The target is an 8-oxo-dGTP diphosphatase from Bdellovibrionota.

Target sequence: MSVKFVSVVIPLKKQDLSWKAWVQLRREDGPLDGQYEFPGGKIESGETSFQAAARELKEEVAVEYAEEQFSLFQITRHDYSDRKVCLHFHLLEVKDEQSGWSRGQWCDLGDIPKHMLEANRPIVEKLKDYLEQEPNLGEWK

Starting minibinder: MSKLEEKIEDLKAEAKVFAEKLLEAPRRVVRAVKSGRMSPEEIAKGYREDLKEILEEHYEEVEKILSR

Predicted starting complex, target first:
């Protein structure tokens, strides 16, 4: 059973003294339809997780950031009946407004909908705890 | 796939995760230096703790894979 490597991006911006994250509404023919998720996708052969993060953000959200602007936040592993998945969660601090940002919305971290994908929920809680310490993203507290 | 082949695939996956964590550690050092908000002593402590955690997590995962 091979492991599928997935790169996930959590775009973050600080607005009016609170943190907002970019989320997208998942549409599929299956049980995950209608749940919120962060942008992301499979890490392709020859890519690092950071390269995949930048590529997937461009493909799904229509914005461009250099791979060096992403920081690795968490790697989680999930064993499903038909595959193993390794999720790489990256943070991206958005300080400027590119003319992209399509097919999603900025949500306050405290108000992210309860219909978030199950794999993402623990990460949202960890992220809220991390940001409460008022860090500079990708730095030690 | 045999139990041996599955263990090899899991070890390859862990090697990739290990490498990616090692790539991030110096990026954090560079960001901290550029920010100017941390002393050299604070930066060195953070980096040392990152490396310890990365190694500990790697050893634990390898042991789990080998024990299956």
């Amino acid at each position: 059973m091979s492991v599928k490597f997935v790169s996930v991006v959590i775009p973050l911006k600080k607005q009016d003294l609170s943190w907002k994250a970019w989320v997208q509404l998942r549409r599929e023919d299956g049980p995950l339809d209608g749940q919120y998720e962060f942008p992301g996708g499979k890490i392709e052969s020859g890519e690092t997780s950071f390269q995949a993060a930048a590529r997937e953000l461009k493909e799904e959200v229509a914005v461009e950031y250099a791979e060096e602007q992403f920081s690795l936040f968490q790697i989680t592993r999930h064993d499903y009946s038909d595959r193993k998945v390794c999720l790489h969660f990256h943070l991206l601090e958005v300080k400027d407004e590119q003319s992209g940002w399509s097919r999603g919305q900025w949500c306050d971290l405290g108000d992210i909908p309860k219909h978030m994908l199950e794999a993402n929920r623990p990460i949202v809680e960890k992220l809220k705890d991390y940001l409460e310490q008022e860090p500079n993203l990708g730095e030690w507290k | 796939m045999s139990k041996l082949e599955e263990k090899i695939e899991d070890l390859k996956a862990e090697a990739k995760v290990f490498a990616e964590k090692l790539l991030e550690a110096p990026r954090r050092v560079v960001r901290a230096v550029k920010s100017g908000r941390m002393s050299p002593e604070e930066i060195a402590k953070g980096y040392r703790e990152d490396l310890k955690e990365i190694l500990e997590e790697h050893y634990e995962e390898v042991e789990k894979i080998l024990s299956r």

All structures and binding effects here come from computation, not measurement.

## Candidate 1

Q: What does Arg27Lys/Arg28Ile/Asp50Ile do to the binder?

A: It scores far below the starting design, which remains the incumbent. Originally, Arg27 rests on target Phe50, Arg28 hydrogen-bonds to the target's Glu139 backbone, and both Arg28 and Asp50 touch target Trp140. The candidate has no reliable binding pose, and no single replacement can be blamed.

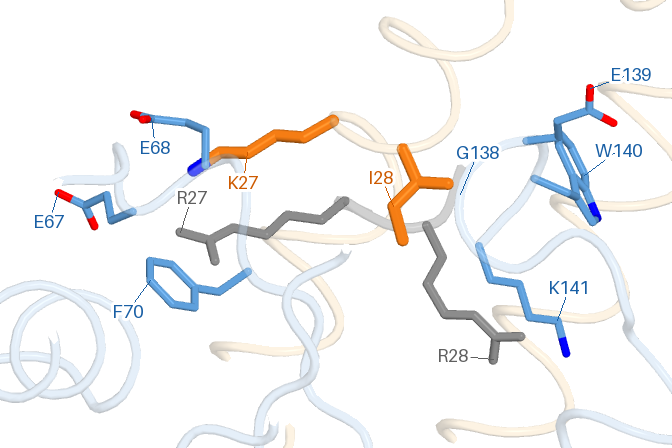
Arg27Lys/Arg28Ile near target Glu67, Glu139 and Trp140, with old side chains gray, new ones orange and target residues blue. Each close-up shows one of several predicted models, with close polar atoms joined by dashes; the description keeps to bonds found in a majority of the models.

## Candidate 2

Q: How does Val17Thr/Arg37Gln/Met38Ile/Asp50Met fare?

A: It is predicted to impair binding severely. In the incumbent, Val17 lies against target Ile75 and Arg77, Arg37 pairs with target Glu139, and Met38 and Asp50 flank target Trp140. Threonine adds polarity and glutamine cannot form a salt bridge, either of which might contribute to the uncertain docking.

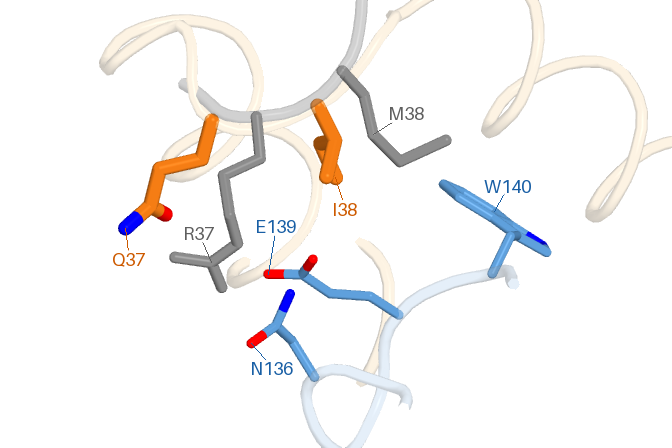
Arg37Gln/Met38Ile, laid onto the earlier pose, beside target Asn136, Glu139 and Trp140.

## Candidate 3

Q: What about Lys16Arg, in the first helix?

A: It scores level with the incumbent and is not kept. Both side chains are long and positive, and both lean on target Phe5.

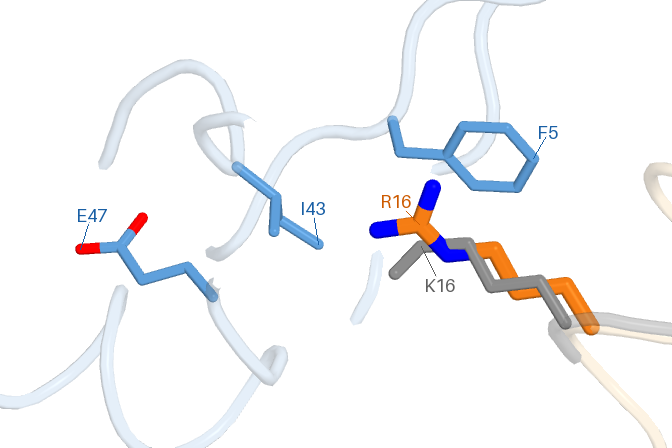
Lys16Arg with target Phe5, Ile43 and Glu47.

## Candidate 4

Q: Where does Val29Arg/Glu61Ile/Arg68Lys land?

A: It scores below the incumbent. The replacements put a charge where Val29 grazes target Trp140, remove an acid beside target Arg77, and leave position 68 positive near target Lys84. With no dependable pose, their effects cannot be separated.

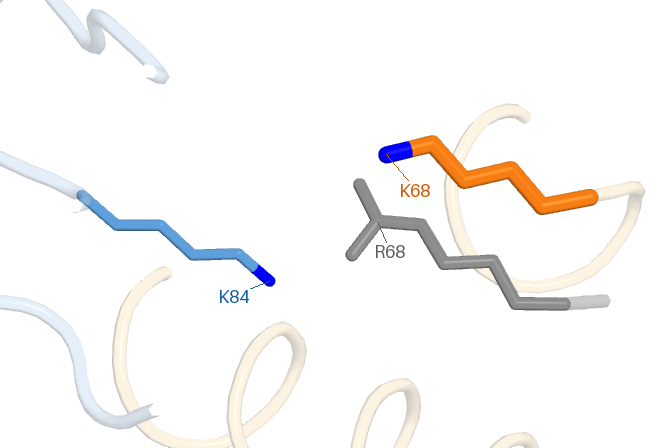
Arg68Lys near target Lys84.

## Candidate 5

Q: What comes of Lys16Arg/Val17Ala/Arg28Gln?

A: Predicted binding is greatly impaired. The pose is again uncertain. Since Lys16Arg is harmless alone, suspicion falls on the smaller Ala17, which would cover less of target Ile75, and on Gln28, which lacks arginine's reach toward the target's Glu139 backbone.

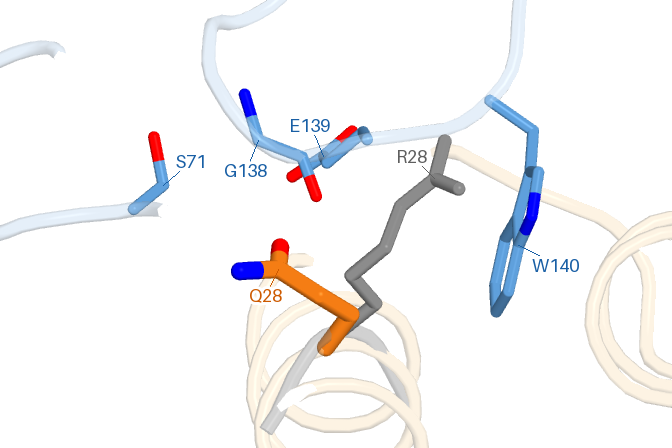
Arg28Gln, laid onto the earlier pose, with target Gly138, Glu139 and Trp140.

## Candidate 6

Q: Does Met38Leu, in the loop between the helices, matter?

A: The score hardly moves, and the incumbent stays. Leucine takes over methionine's contact with target Trp140, so either nonpolar side chain seems to serve.

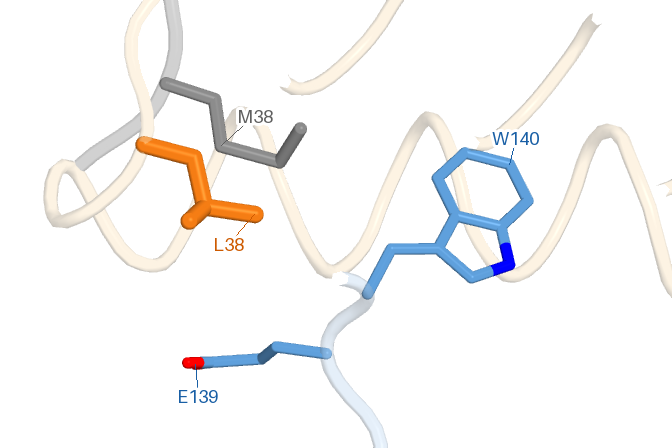
Met38Leu beside target Glu139 and Trp140.

## Candidate 7

Q: And Ile43Leu, in the second helix?

A: This is predicted to impair binding. Ile43 only brushes target Trp140, yet its isomer leaves the complex without a trustworthy pose. The contacts do not explain why.

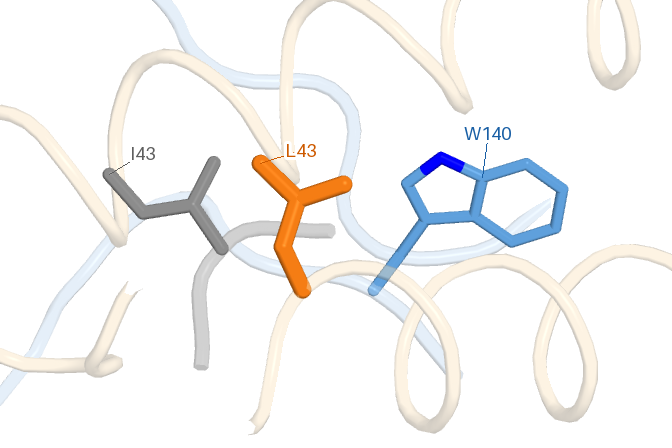
Ile43Leu near target Trp140.

## Candidate 8

Q: What happens with Ala25Leu/Met38Leu/Gly46Ala?

A: It scores far above the incumbent and takes its place. Gly46 offered target Trp140 a backbone hydrogen bond, whereas Ala46 packs against it. Neither Leu25 nor Leu38 steadily touches the target here, and binder Arg28 now reaches the target's Leu72 backbone and Lys141.

Alanine favors helices more than glycine does, and Leu25 may firm up the binder's core. Met38Leu is neutral alone, so the other replacements probably matter, though neither is isolated.

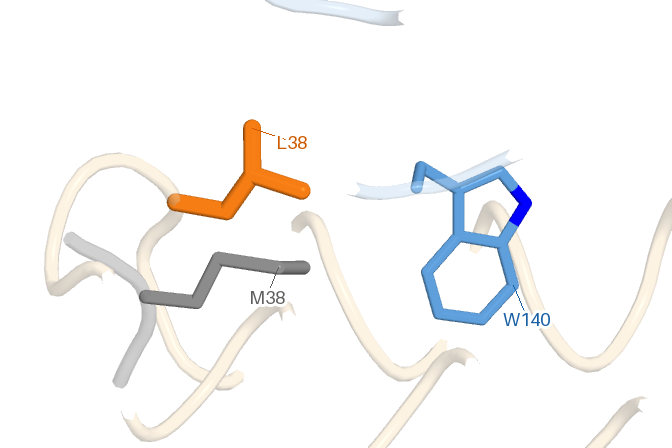
Met38Leu next to target Trp140.

## Candidate 9

Q: How does Met1Arg/Glu14Arg/Arg68Ala compare?

A: It falls far below the incumbent. Glu14 loses its salt bridge to target Arg77, Arg68 loses one to target Asp79, and none of the new residues holds a steady contact. Binder Glu61 also leaves target Arg77, although binder Asp10 picks it up. Placing a positive charge opposite that arginine is a plausible cost.

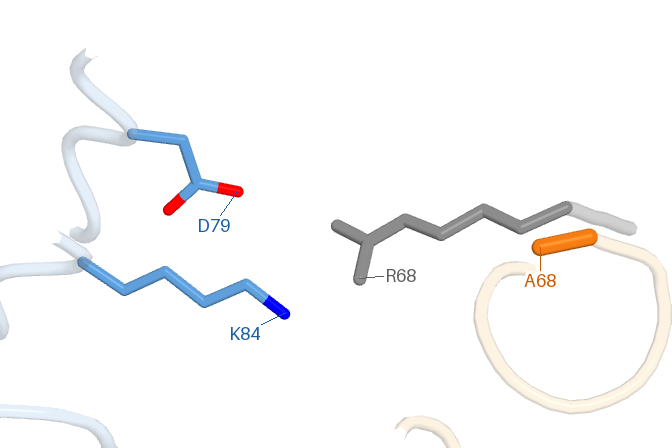
Arg68Ala with target Asp79 and Lys84.

## Candidate 10

Q: What is the effect of Asp50Gly alone?

A: A large loss of binding is predicted. Asp50 hydrogen-bonds to target Trp140 and forms a salt bridge with target Lys141. Glycine has no side chain to do either, which likely matters in this setting.

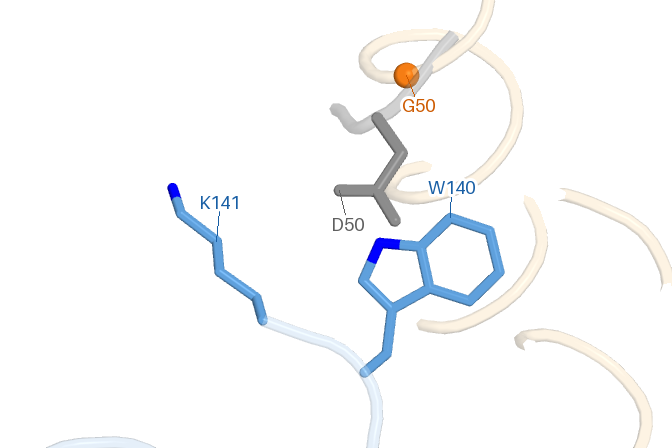
Asp50Gly beside target Trp140 and Lys141.

## Candidate 11

Q: How about Glu14Asp/Glu24Ser/Glu61Lys?

A: The incumbent scores above it. The shorter Asp14 and the positive Lys61 both lose their salt bridges to target Arg77. Ser24 still touches target Leu72 but gives up glutamate's hydrogen bond to its backbone. Reach and charge may both count.

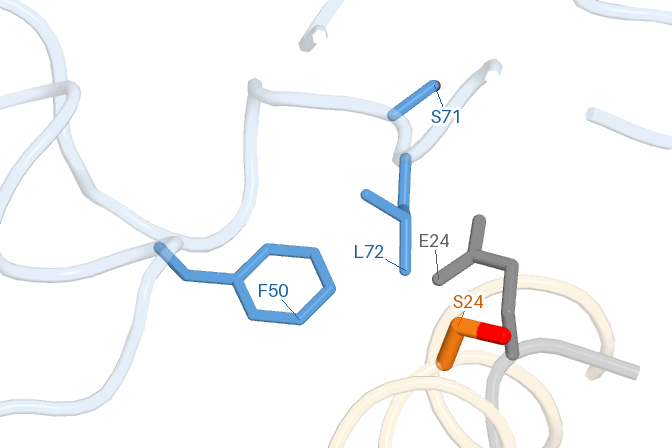
Glu24Ser with target Phe50, Ser71 and Leu72.

## Candidate 12

Q: What does Arg28Tyr do?

A: It is predicted to impair binding sharply. Arg28 lies along target Trp140 and Lys141 while hydrogen-bonding to the target's Leu72 backbone. Tyrosine yields no convincing pose, suggesting that a rigid ring cannot replace this flexible hydrogen-bond donor.

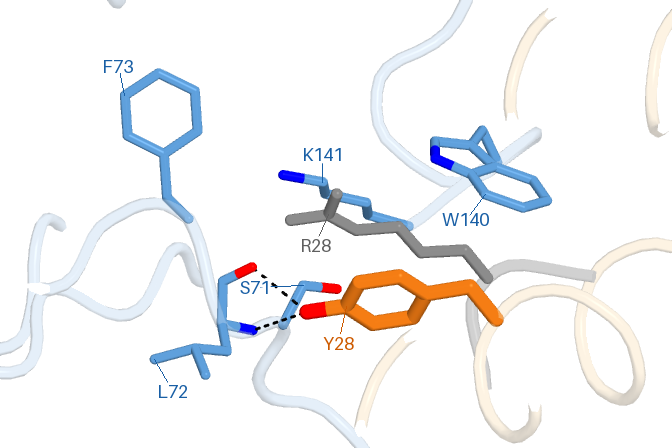
Arg28Tyr among target Leu72, Trp140 and Lys141.

## Candidate 13

Q: Where does Leu4Glu/Lys16Arg/Asp50Gly/Glu53Lys come out?

A: It scores above the incumbent and succeeds it. Arg16 keeps the contact with target Phe5, while Glu4, Gly50 and Lys53 make no lasting ones. Binder Glu20 shifts its hydrogen bonding from target His88 to target Ser49, and binder Arg28 trades the target's Leu72 backbone for that of Glu139.

Asp50Gly, so costly alone, is tolerated in this company. The rearranged interface may compensate, but no single replacement earns the credit.

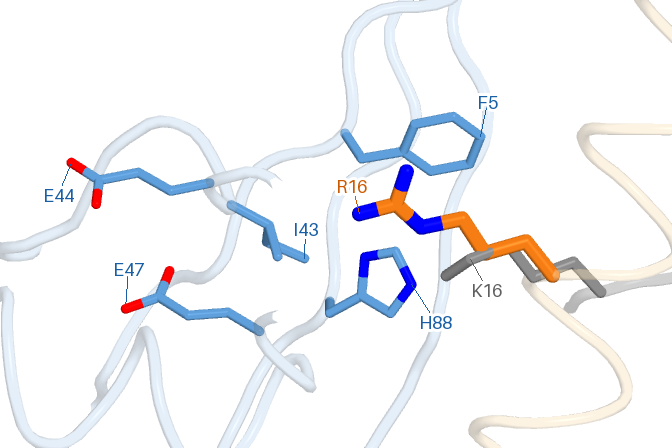
Lys16Arg with target Phe5, Glu47 and His88.

## Candidate 14

Q: What follows from Arg28Glu?

A: The candidate scores far below the incumbent. Arg28 sits against target Gly138 and Trp140 and donates a hydrogen bond to the target's Glu139 backbone. Glutamate cannot donate that bond, and no clear pose emerges. As with the other replacements here, arginine's length and donor groups appear hard to match.

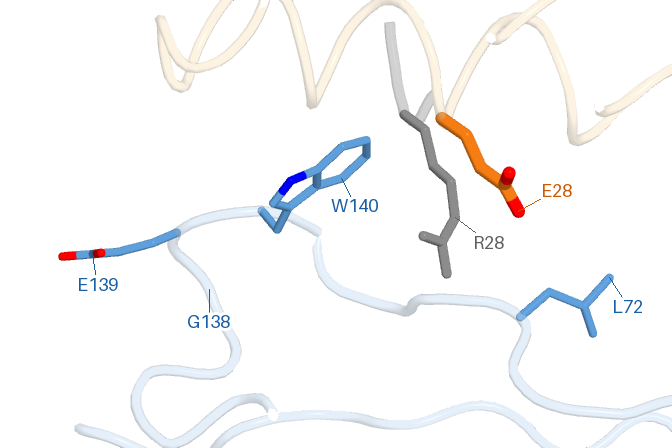
Arg28Glu with target Gly138, Glu139 and Trp140.

## Candidate 15

Q: Does Arg68Gln, at the binder's C-terminus, change anything?

A: Predicted binding is essentially unchanged, so it is not adopted. Glutamine removes a positive charge near target Lys84 and makes no stable contact. Any repulsion there seems minor.

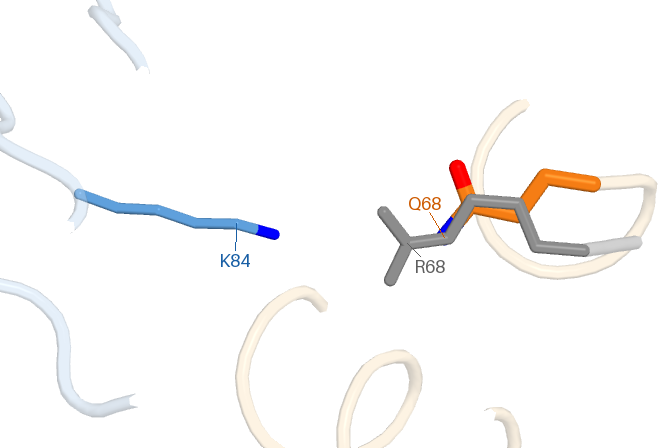
Arg68Gln near target Lys84.

## Candidate 16

Q: What does Tyr59Lys, in the second helix, bring?

A: It is predicted to improve binding and becomes the incumbent. Neither residue steadily touches the target, so the contacts leave the gain unexplained.

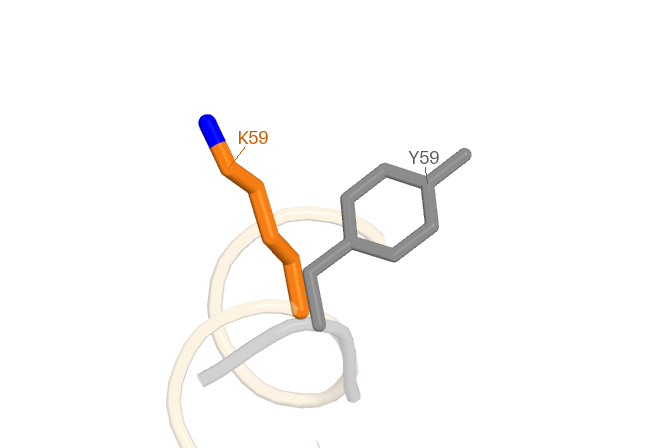
Tyr59Lys, with no target residue close enough to be drawn.

## The resulting design

Candidate 16 is the overall best, scoring far above the start with a confidently modelled interface. It carries Leu4Glu/Lys16Arg/Ala25Leu/Met38Leu/Gly46Ala/Asp50Gly/Glu53Lys/Tyr59Lys.

Final sequence: MSKEEEKIEDLKAEARVFAEKLLELPRRVVRAVKSGRLSPEEIAKAYREGLKKILEEHKEEVEKILSR

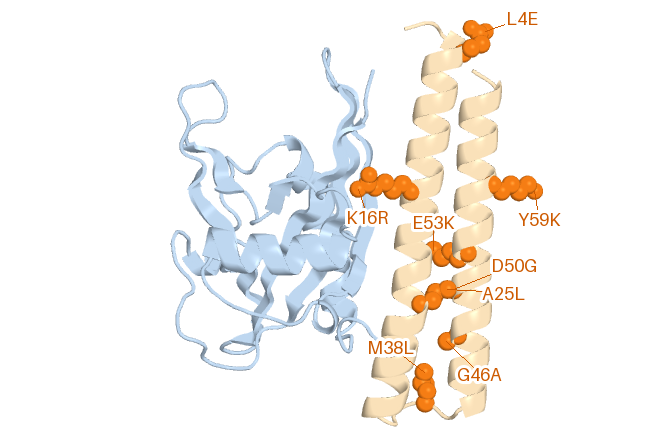
The final complex, with the target pale blue, the binder pale orange and side chains that differ from the start as orange spheres.

The predictions favor surrounding target Trp140 with nonpolar surface, here from binder Val29, Ala32, Leu38, Ala46 and Tyr47. Binder position 28 calls for arginine, which lies against that tryptophan and hydrogen-bonds to the target's backbone, while binder Arg37 pairs with target Glu139.

Along the target's strands, the modelled interface uses binder Ala13 and Val17 against Val3, Phe5 and Ile75, with lysine or arginine equally acceptable at binder position 16. Binder acids at 6, 10, 14 and 61 face target Lys84 and Arg77, and binder Glu20 and Glu24 hydrogen-bond to target Ser49 and Leu72. Most of these positions are never tested singly.

The predictions argue against replacing binder Arg28, introducing Ile43Leu or removing Asp50 on its own and, more tentatively, against shortening or reversing the acids facing target Arg77. They also reward attention beyond the interface, as Tyr59Lys shows.